Reading the interface of a nanobody designed against an HxlR family regulator

Target, an HxlR family DNA-binding transcriptional regulator from Actinomycetes, or possibly one domain of it: MTRQALERLAAKWRVLLIYSLLAGPRRPAELRRRVPGITQKMLTETLRGMEADGLVERRVLKQAAPQHVEYELTALGLTLEEPLAAICKWASVNH

Starting nanobody (VHH, 113 residues): QVQLQESGGGLVQAGGSLRLSCAASGNTSSIYRMGWYRQAPGKEREFVAAISRYGITDYADSVKGRFTISRDNAKNTVYLQMNSLKPEDTAVYYCASNSREYWGQGTQVTVSS

Computed backbone of the complex, before any changes:
């Protein structure tokens, strides 16, 4: 549904996190640095929602403590690159 | 639907260079990102570098400044130029499309001291 897709995309933190993941996987600390103003709670909640929607995958890269965790866009998540690029281009021309 | 074929691996001395290639075939219009991952014995497969269809690149911290990913759109091929190689770069290097959706069979890179 177009309205539901727009509501999912319009969530402030989701857009910024998708954009931060377009080029490759990121650790949570790196995502937090790339998205100024996001709290750890907002980051965790947003990533959980994106994972539930099939947009990202969470991977544990080391079994030993401390765990080495990263997030990466799925193939479905990567399909959002084109819509987001169009929005960002529009924003840059108009402010 | 996508087939990936790596080439260019081999044995090289520390400080040396290698260039890996990955050619994609099949439904290549569905590829949004191509990249390289590597797996050393006893370790998990880790991200190395990727390039989007729009030319946006990313690198793992451990290879920044030493490795360069590029693509030839006409040939549906990506390249990984690996300079200043270290023994810790020794691994099987896998080409992948759309993050981890499709994989090549891998090419061995061995860096001797």
């Amino acid at each position: 549904m177009t309205r539901q897709a727009l509501e999912r995309l319009a969530a402030k933190w989701r857009v910024l996190l998708i954009y931060s993941l377009l080029a490759g996987p990121r650790r949570p600390a790196e995502l937090r640095r790339r998205v100024p103003g996001i709290t750890q709670k907002m980051l965790t909640e947003t990533l959980r929602g994106m994972e539930a929607d099939g947009l990202v995958e969470r991977r544990v890269l080391k079994q030993a403590a401390p765990q080495h965790v990263e997030y990466e866009l799925t193939a479905l998540g990567l399909t959002l690159e084109e819509p987001l690029a169009a929005i960002c281009k529009w924003a840059s021309v108009n402010h | 639907q996508v087939q990936l074929q790596e080439s260019g691996g081999g044995l090289v001395q520390a400080g040396g260079s290698l260039r890996l290639s990955c050619a994609a075939s099949g439904n290549t219009s569905s590829i949004y990102r191509m990249g390289w991952y590597r797996q050393a014995p006893g370790k998990e497969r880790e991200f190395v570098a990727a390039i989007s269809r729009y030319g946006i690149t990313d690198y793992a911290d451990s290879v920044k400044g030493r490795f360069t990913i590029s693509r030839d759109n006409a040939k549906n091929t990506v390249y990984l130029q690996m300079n200043s190689l270290k023994p810790e770069d020794t691994a099987v290097y896998y080409c992948a499309s759309n993050s981890r959706e499709y994989w090549g069979q891998g090419t061995q890179v061995t860096v001797s001291s």

The site on the target combined a helix end and loop (Leu21 to Arg26), strands and a loop carrying Arg59 to Gln63, Glu72 and Leu73, and a helical face running from Ala75 to Ala85. Numbering is sequential along each chain, with no antibody scheme. All structures and effects on binding came from a prediction model's assessment of the interface, and none was measured. Mutations were always in the nanobody, and each variant was compared with the baseline, the best design up to that point.

The first variant was Y54H/S99F. Tyr54 in CDR2 had rested against the target's Glu81 and hydrogen bonded to Glu82, while Ser99 in CDR3 had touched the target's Glu72 and bonded to the Leu73 backbone. The pair ranked far worse, with no reliable pose. Phenylalanine cannot make the serine's side-chain bond and may have been too bulky, but either mutation could have been responsible.

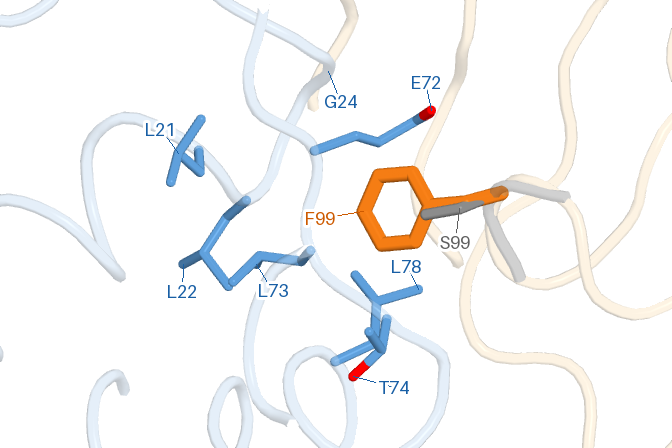
S99F overlaid on the earlier pose near Glu72, Leu73 and Leu78, with the old side chain gray, the new one orange and target residues blue. These views use one predicted model apiece and draw its polar contacts as dashes; the text counts only contacts that most of the models share.

S52I replaced a CDR2 serine that hydrogen bonded to the target's Glu81. It ranked better and became the baseline. Ile52 gave up that bond but settled against the target's Ala23, and the binder's Tyr32 and Ser99 picked up contacts with Glu82 and Glu72, respectively. Covering a small nonpolar patch probably outweighed the polar bond.

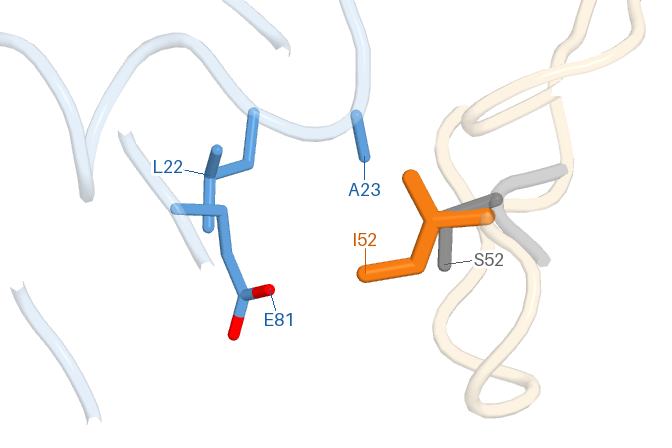
S52I beside the target's Leu22, Ala23 and Glu81.

D58Y/R100V changed two charged residues. Asp58 in CDR2 had touched the target's Ala23 and formed a salt bridge with Arg26. Arg100 in CDR3 had paired with the target's Glu72, despite lying against the like-charged Arg59. This variant ranked far worse and could not be placed with confidence. Removing charge partners on both sides was a plausible cause, though their shares could not be separated.

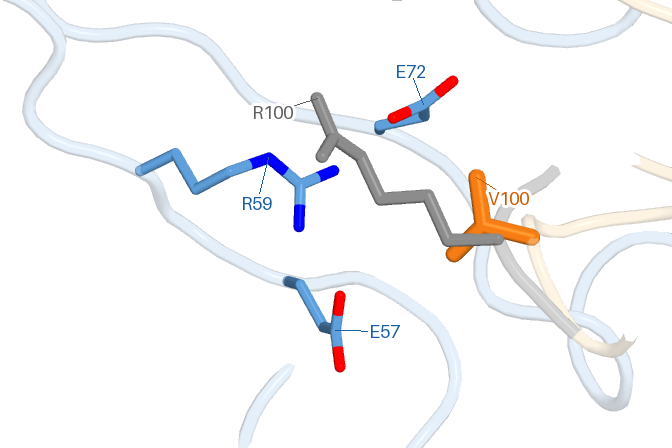
R100V superimposed on the earlier pose, with the target's Glu57, Arg59 and Glu72.

In CDR1, Y32H swapped a ring that lay against the target's Thr79 and Glu82. The ranking was about the same, so tyrosine stayed. Histidine kept those neighbors and also reached Leu78, suggesting that a smaller ring could cover this part of the helix equally well.

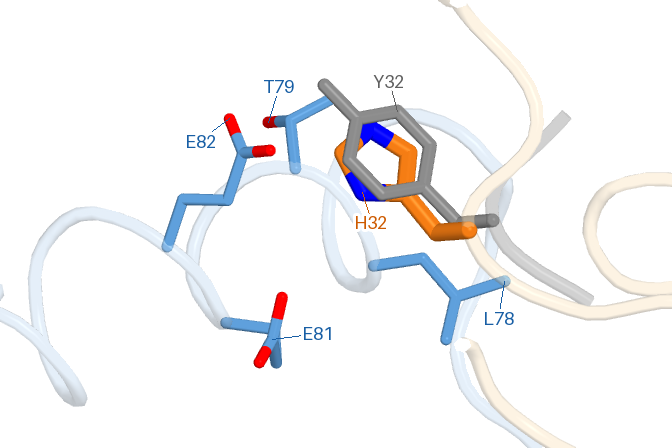
Y32H with the target's Leu78, Thr79, Glu81 and Glu82.

Next came Y54L/I56L in CDR2, where Tyr54 leaned on the target's Glu81 and Ile56 only grazed Ala23. Together they ranked better, and both were carried forward. Leu54 contacted the target's Glu81 and Ala85 and bonded to Glu81 through its own backbone, while Leu56 sat against Ala23. The binder's Arg33 also reached Leu78, and its framework Glu44 reached Gln63. The loop seemed to fit more closely, but neither leucine could be credited alone.

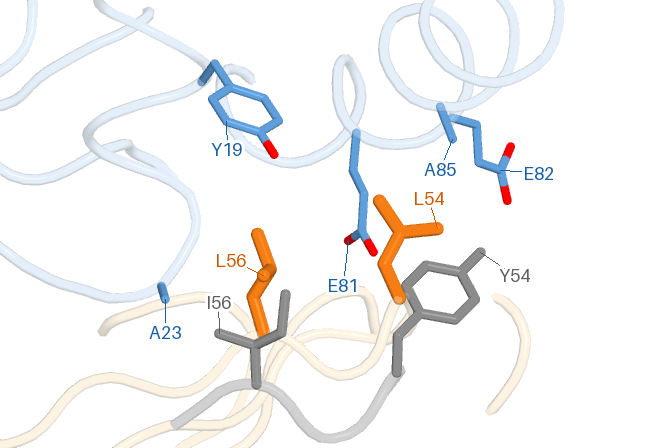
Y54L and I56L among the target's Tyr19, Ala23, Glu81, Glu82 and Ala85.

D58L changed only the aspartate that touched the target's Ala23 and paired with Arg26. It ranked far worse, and no convincing complex emerged. Leucine is close to aspartate in shape but has no charge, which pointed to the salt bridge as an important anchor.

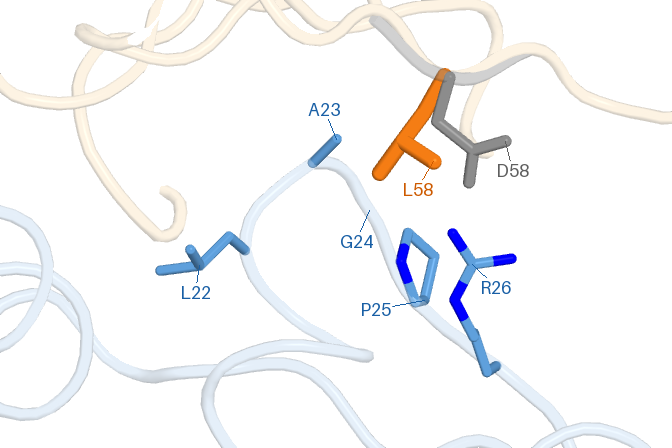
D58L laid onto the earlier pose beside target residues Leu22 to Arg26.

A50W put tryptophan in place of a CDR2 alanine that just brushed the target's Ala23. The result ranked far worse and left the binding pose uncertain. A lightly contacting residue need not have empty space beside it, and the large indole probably crowded the target loop or neighboring binder side chains.

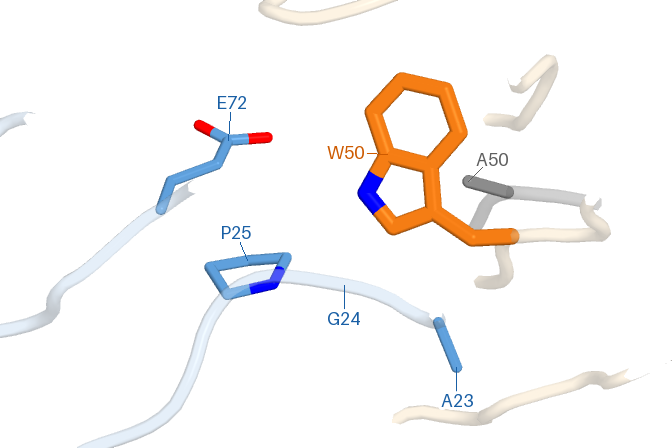
A50W near the target's Ala23, Gly24, Pro25 and Glu72.

With E101V, the change fell on a CDR3 glutamate resting on the target's Ala75. This one ranked worse. Valine hardly reached Ala75, and the binder's Asn98 lost touch with Leu78. The shorter side chain apparently could not span the gap, even though it was more hydrophobic.

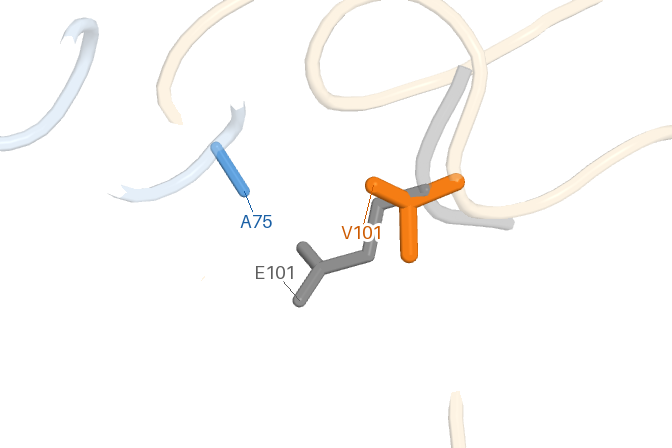
E101V and the target's Ala75.

I52T returned to position 52, where isoleucine by now contacted the target's Leu22, Ala23 and Glu81. Threonine ranked better and entered the baseline. It preserved that packing and added a hydrogen bond to Glu81. Nearby, the binder's Leu54 traded Ala85 for Glu82, and Leu56 reached Leu22. With a methyl and a hydroxyl on one branched side chain, threonine appeared to combine what isoleucine and serine had each offered.

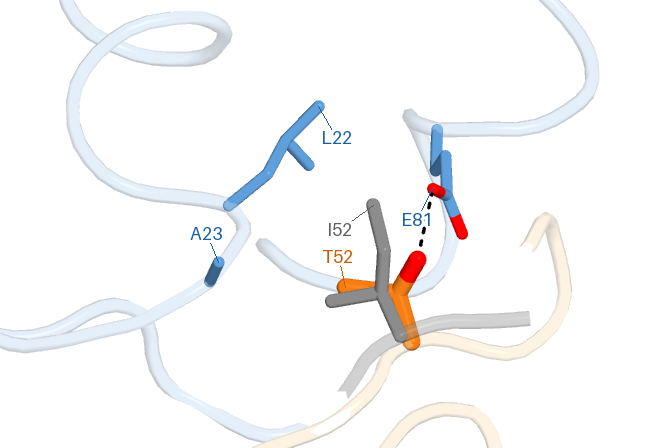
I52T next to the target's Leu22, Ala23 and Glu81.

T52S removed the methyl from that threonine, which had been touching the target's Leu22 and Ala23 as well as bonding to Glu81. It ranked far worse. Serine kept the hydrogen bond but lost the packing, and the backbone bond from the binder's Leu54 to Glu81 disappeared. The methyl likely both filled space and helped seat CDR2.

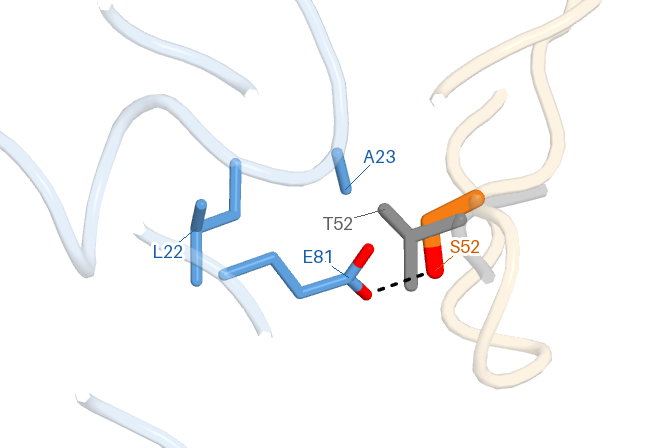
T52S shown with Leu22, Ala23 and Glu81 of the target.

T52L/L54H altered Thr52, nestled among the target's Leu22, Ala23 and Glu81, and Leu54, which lay on Glu81 and Glu82 and bonded to Glu81 through its backbone. The combination ranked far worse. Leu52 retained only Leu22, and His54 scarcely met Glu81. Neither bonded to that glutamate any longer, so the loop had probably lost its grip on the helix.

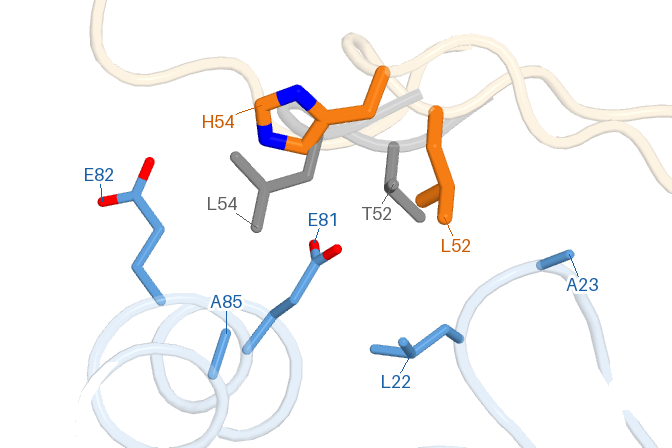
T52L and L54H with the target's Leu22, Ala23, Glu81, Glu82 and Ala85.

In L54R/D58F, the residues replaced were the leucine on the target's Glu81 and Glu82 and the aspartate paired with Arg26. This also ranked far worse. Arg54 formed a salt bridge with Glu81 but lacked the backbone bond, while Phe58 lay on Leu22 and Ala23 without engaging Arg26. Given D58L, losing the aspartate may have been enough, so arginine at 54 could not be judged by itself.

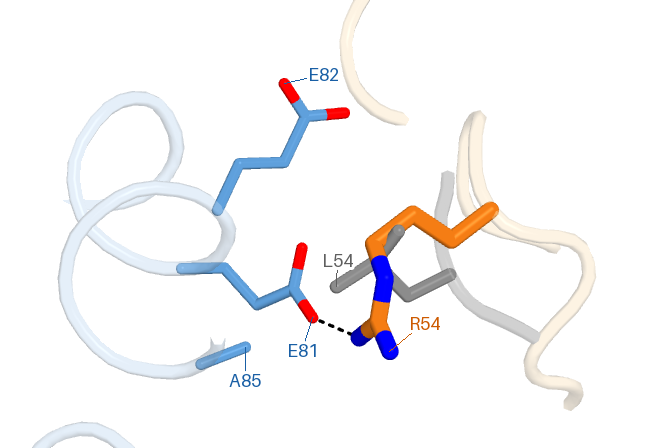
L54R facing the target's Glu81, Glu82 and Ala85.

L56D/D58R exchanged a leucine resting on the target's Leu22 and, again, the partner of Arg26. Its ranking was far worse. Asp56 made only glancing contacts. Arg58 bonded to the target's backbone at Gly24 and Pro25 but brought its positive charge close to Arg26, and the binder's Tyr37 and Glu44 lost contacts farther away. Charge repulsion and lost nonpolar packing may both have contributed.

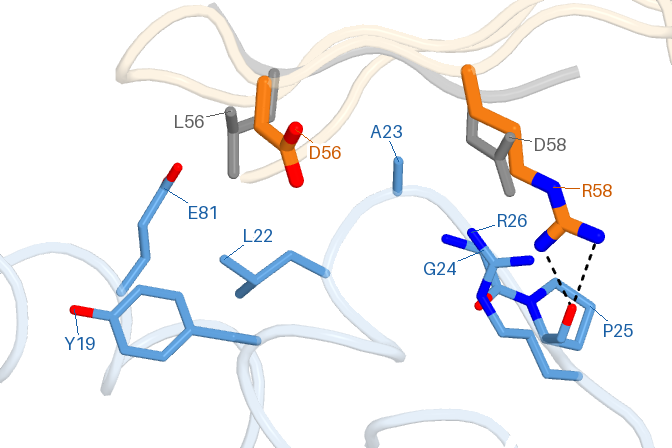
L56D and D58R around the target's Tyr19, Leu22 to Arg26, and Glu81.

D58L/S99L placed leucines at the aspartate bridging to the target's Arg26 and the serine that touched Glu72 and bonded to the Leu73 backbone. It ranked far worse than the baseline. Leu58 touched Ala23 and Gly24, and Leu99 spread across Glu72, Thr74, Ala75 and Leu78, but the original polar bonds were gone. Broader packing evidently did not compensate, although D58L had already done badly without S99L.

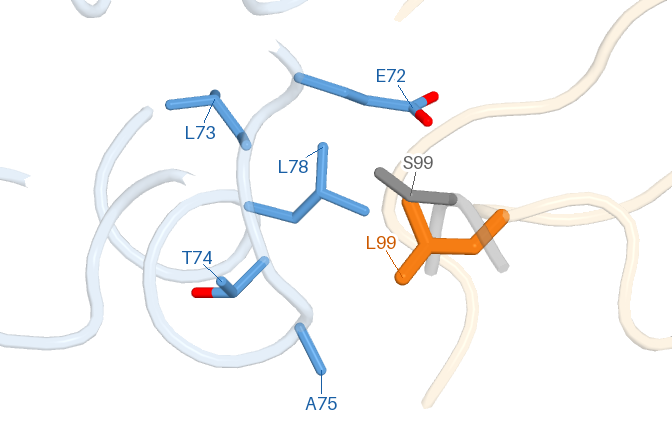
S99L against the target's Glu72, Leu73, Thr74, Ala75 and Leu78.

D58Y was then tried alone, replacing the aspartate's contact with the target's Ala23 and its bridge to Arg26. Tyrosine ranked worse. Its ring lay along the target from Ala23 to Arg26, and it hydrogen bonded to Glu30. These contacts may have softened the loss of the charge pair without making up for it.

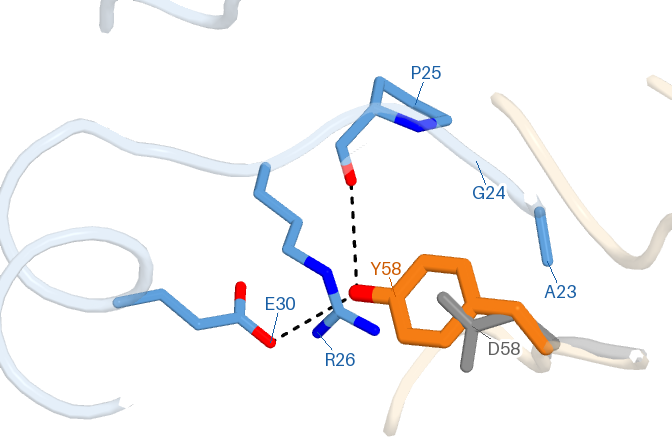
D58Y alongside the target's Ala23 to Arg26 and Glu30.

R53E/N98L involved a CDR2 arginine salt-bridged to the target's Glu82 and a CDR3 asparagine touching Ala75. The double mutation ranked far worse, with no dependable pose. Turning an attraction to Glu82 into a likely repulsion offered a simple explanation, but Leu98 could not be cleared.

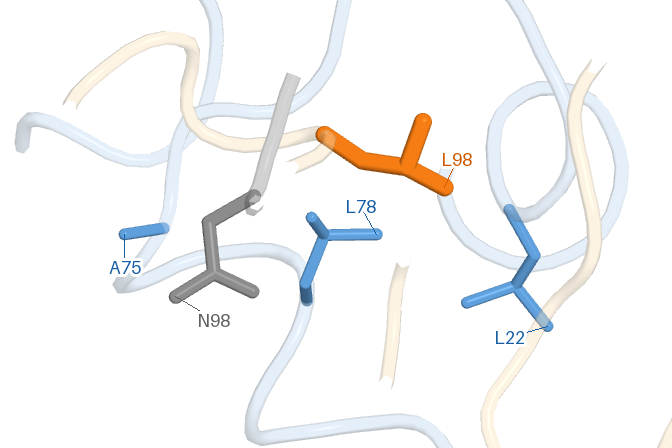
N98L overlaid on the earlier pose near the target's Leu22, Ala75 and Leu78.

T57N changed a CDR2 residue that only skimmed the target's Ala23. It ranked about level with the baseline and was not kept. Asparagine was just as peripheral, consistent with a side chain that contributed little to the interface.

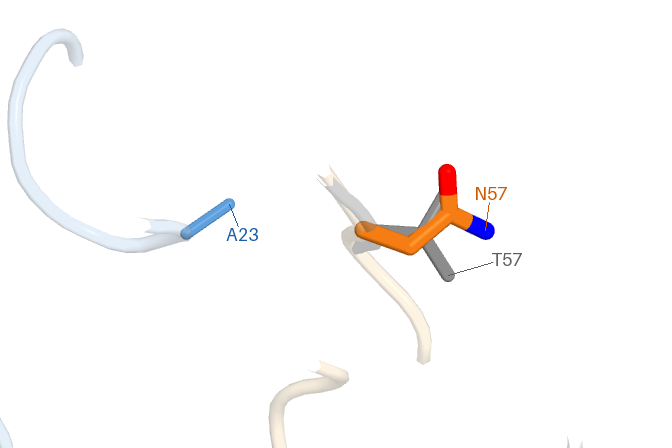
T57N near the target's Ala23.

D58V put a small branched residue where aspartate met the target's Ala23 and Arg26. The variant ranked worse. Valine held on to Ala23 alone, and the binder's Arg33 and Thr52 lost contacts with Leu22. The missing salt bridge again fit the outcome, though the contacts did not explain why valine cost less than leucine had in an earlier baseline.

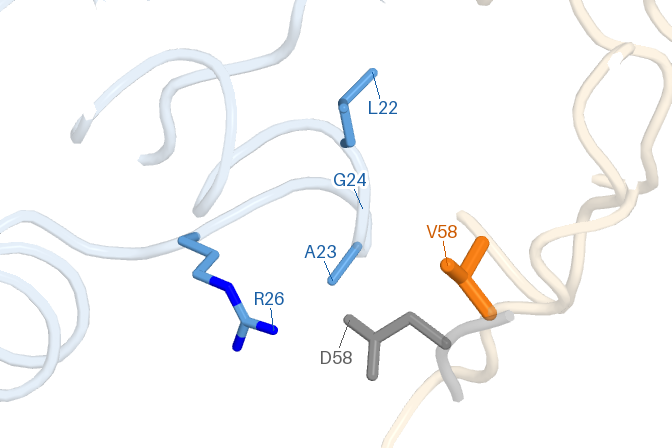
D58V with the target's Leu22, Ala23, Gly24 and Arg26.

Y32R/R100H replaced the tyrosine lying on the target's Leu78 and Thr79 and the arginine that touched Arg59 and paired with Glu72. It ranked far worse. Arg32 kept the packing and gained a salt bridge to Glu82, while His100 hydrogen bonded to Arg59 and Glu72. However, the salt bridge from position 100 was lost, as were the contact of the binder's Thr52 with Leu22 and the backbone bond from Leu54 to Glu81. Those losses may have outweighed the gains, with neither mutation singled out.

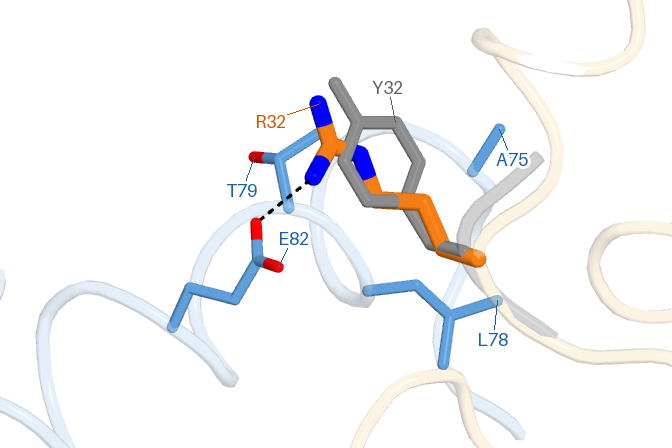
Y32R beside the target's Ala75, Leu78, Thr79 and Glu82.

The best design overall was the baseline established by I52T. It carried S52T/Y54L/I56L relative to the start, ranked far better than the starting nanobody, and had a confidently predicted interface.

Its sequence: QVQLQESGGGLVQAGGSLRLSCAASGNTSSIYRMGWYRQAPGKEREFVAAITRLGLTDYADSVKGRFTISRDNAKNTVYLQMNSLKPEDTAVYYCASNSREYWGQGTQVTVSS

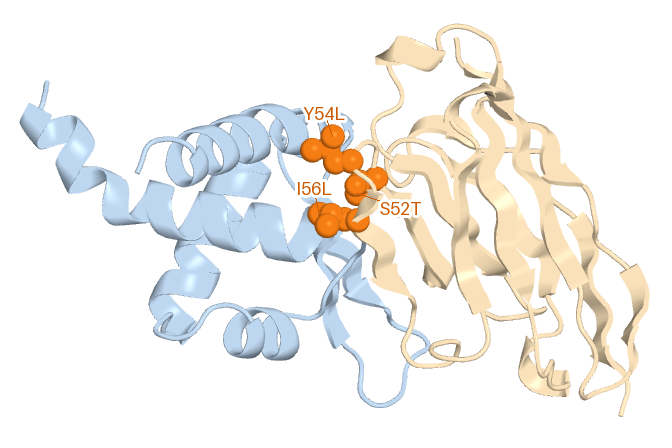
The final complex, with the target pale blue, the binder pale orange and side chains that differ from the start as orange spheres.

For this target, the predictions favored a closely fitting CDR2 held by complementary charges. Binder position 52 did best with threonine, which could pack against the target's Leu22 and Ala23 while bonding to Glu81. Leucines at 54 and 56 were favored as a pair, covering Glu81, Glu82 and Leu22. Position 58 called for aspartate opposite Arg26, since every variant that replaced it ranked lower, including those with broader packing.

The predictions also supported keeping the binder's Arg53 opposite Glu82, Arg100 opposite Glu72 and the small, polar Ser99 at the Leu73 backbone, although these were changed only in pairs. The binder's Arg33 and Tyr37 at Glu72, Glu44 along Leu61 to Gln63, and Phe47 on Gly24 and Pro25 completed the modelled interface but were never varied. Position 32 accepted tyrosine or histidine, position 57 threonine or asparagine, and position 101 preferred glutamate's reach to valine. The changes to avoid, by these predictions, were great bulk at 50, loss of the branched side chain at 52, and giving up an established salt bridge for extra hydrophobic contact.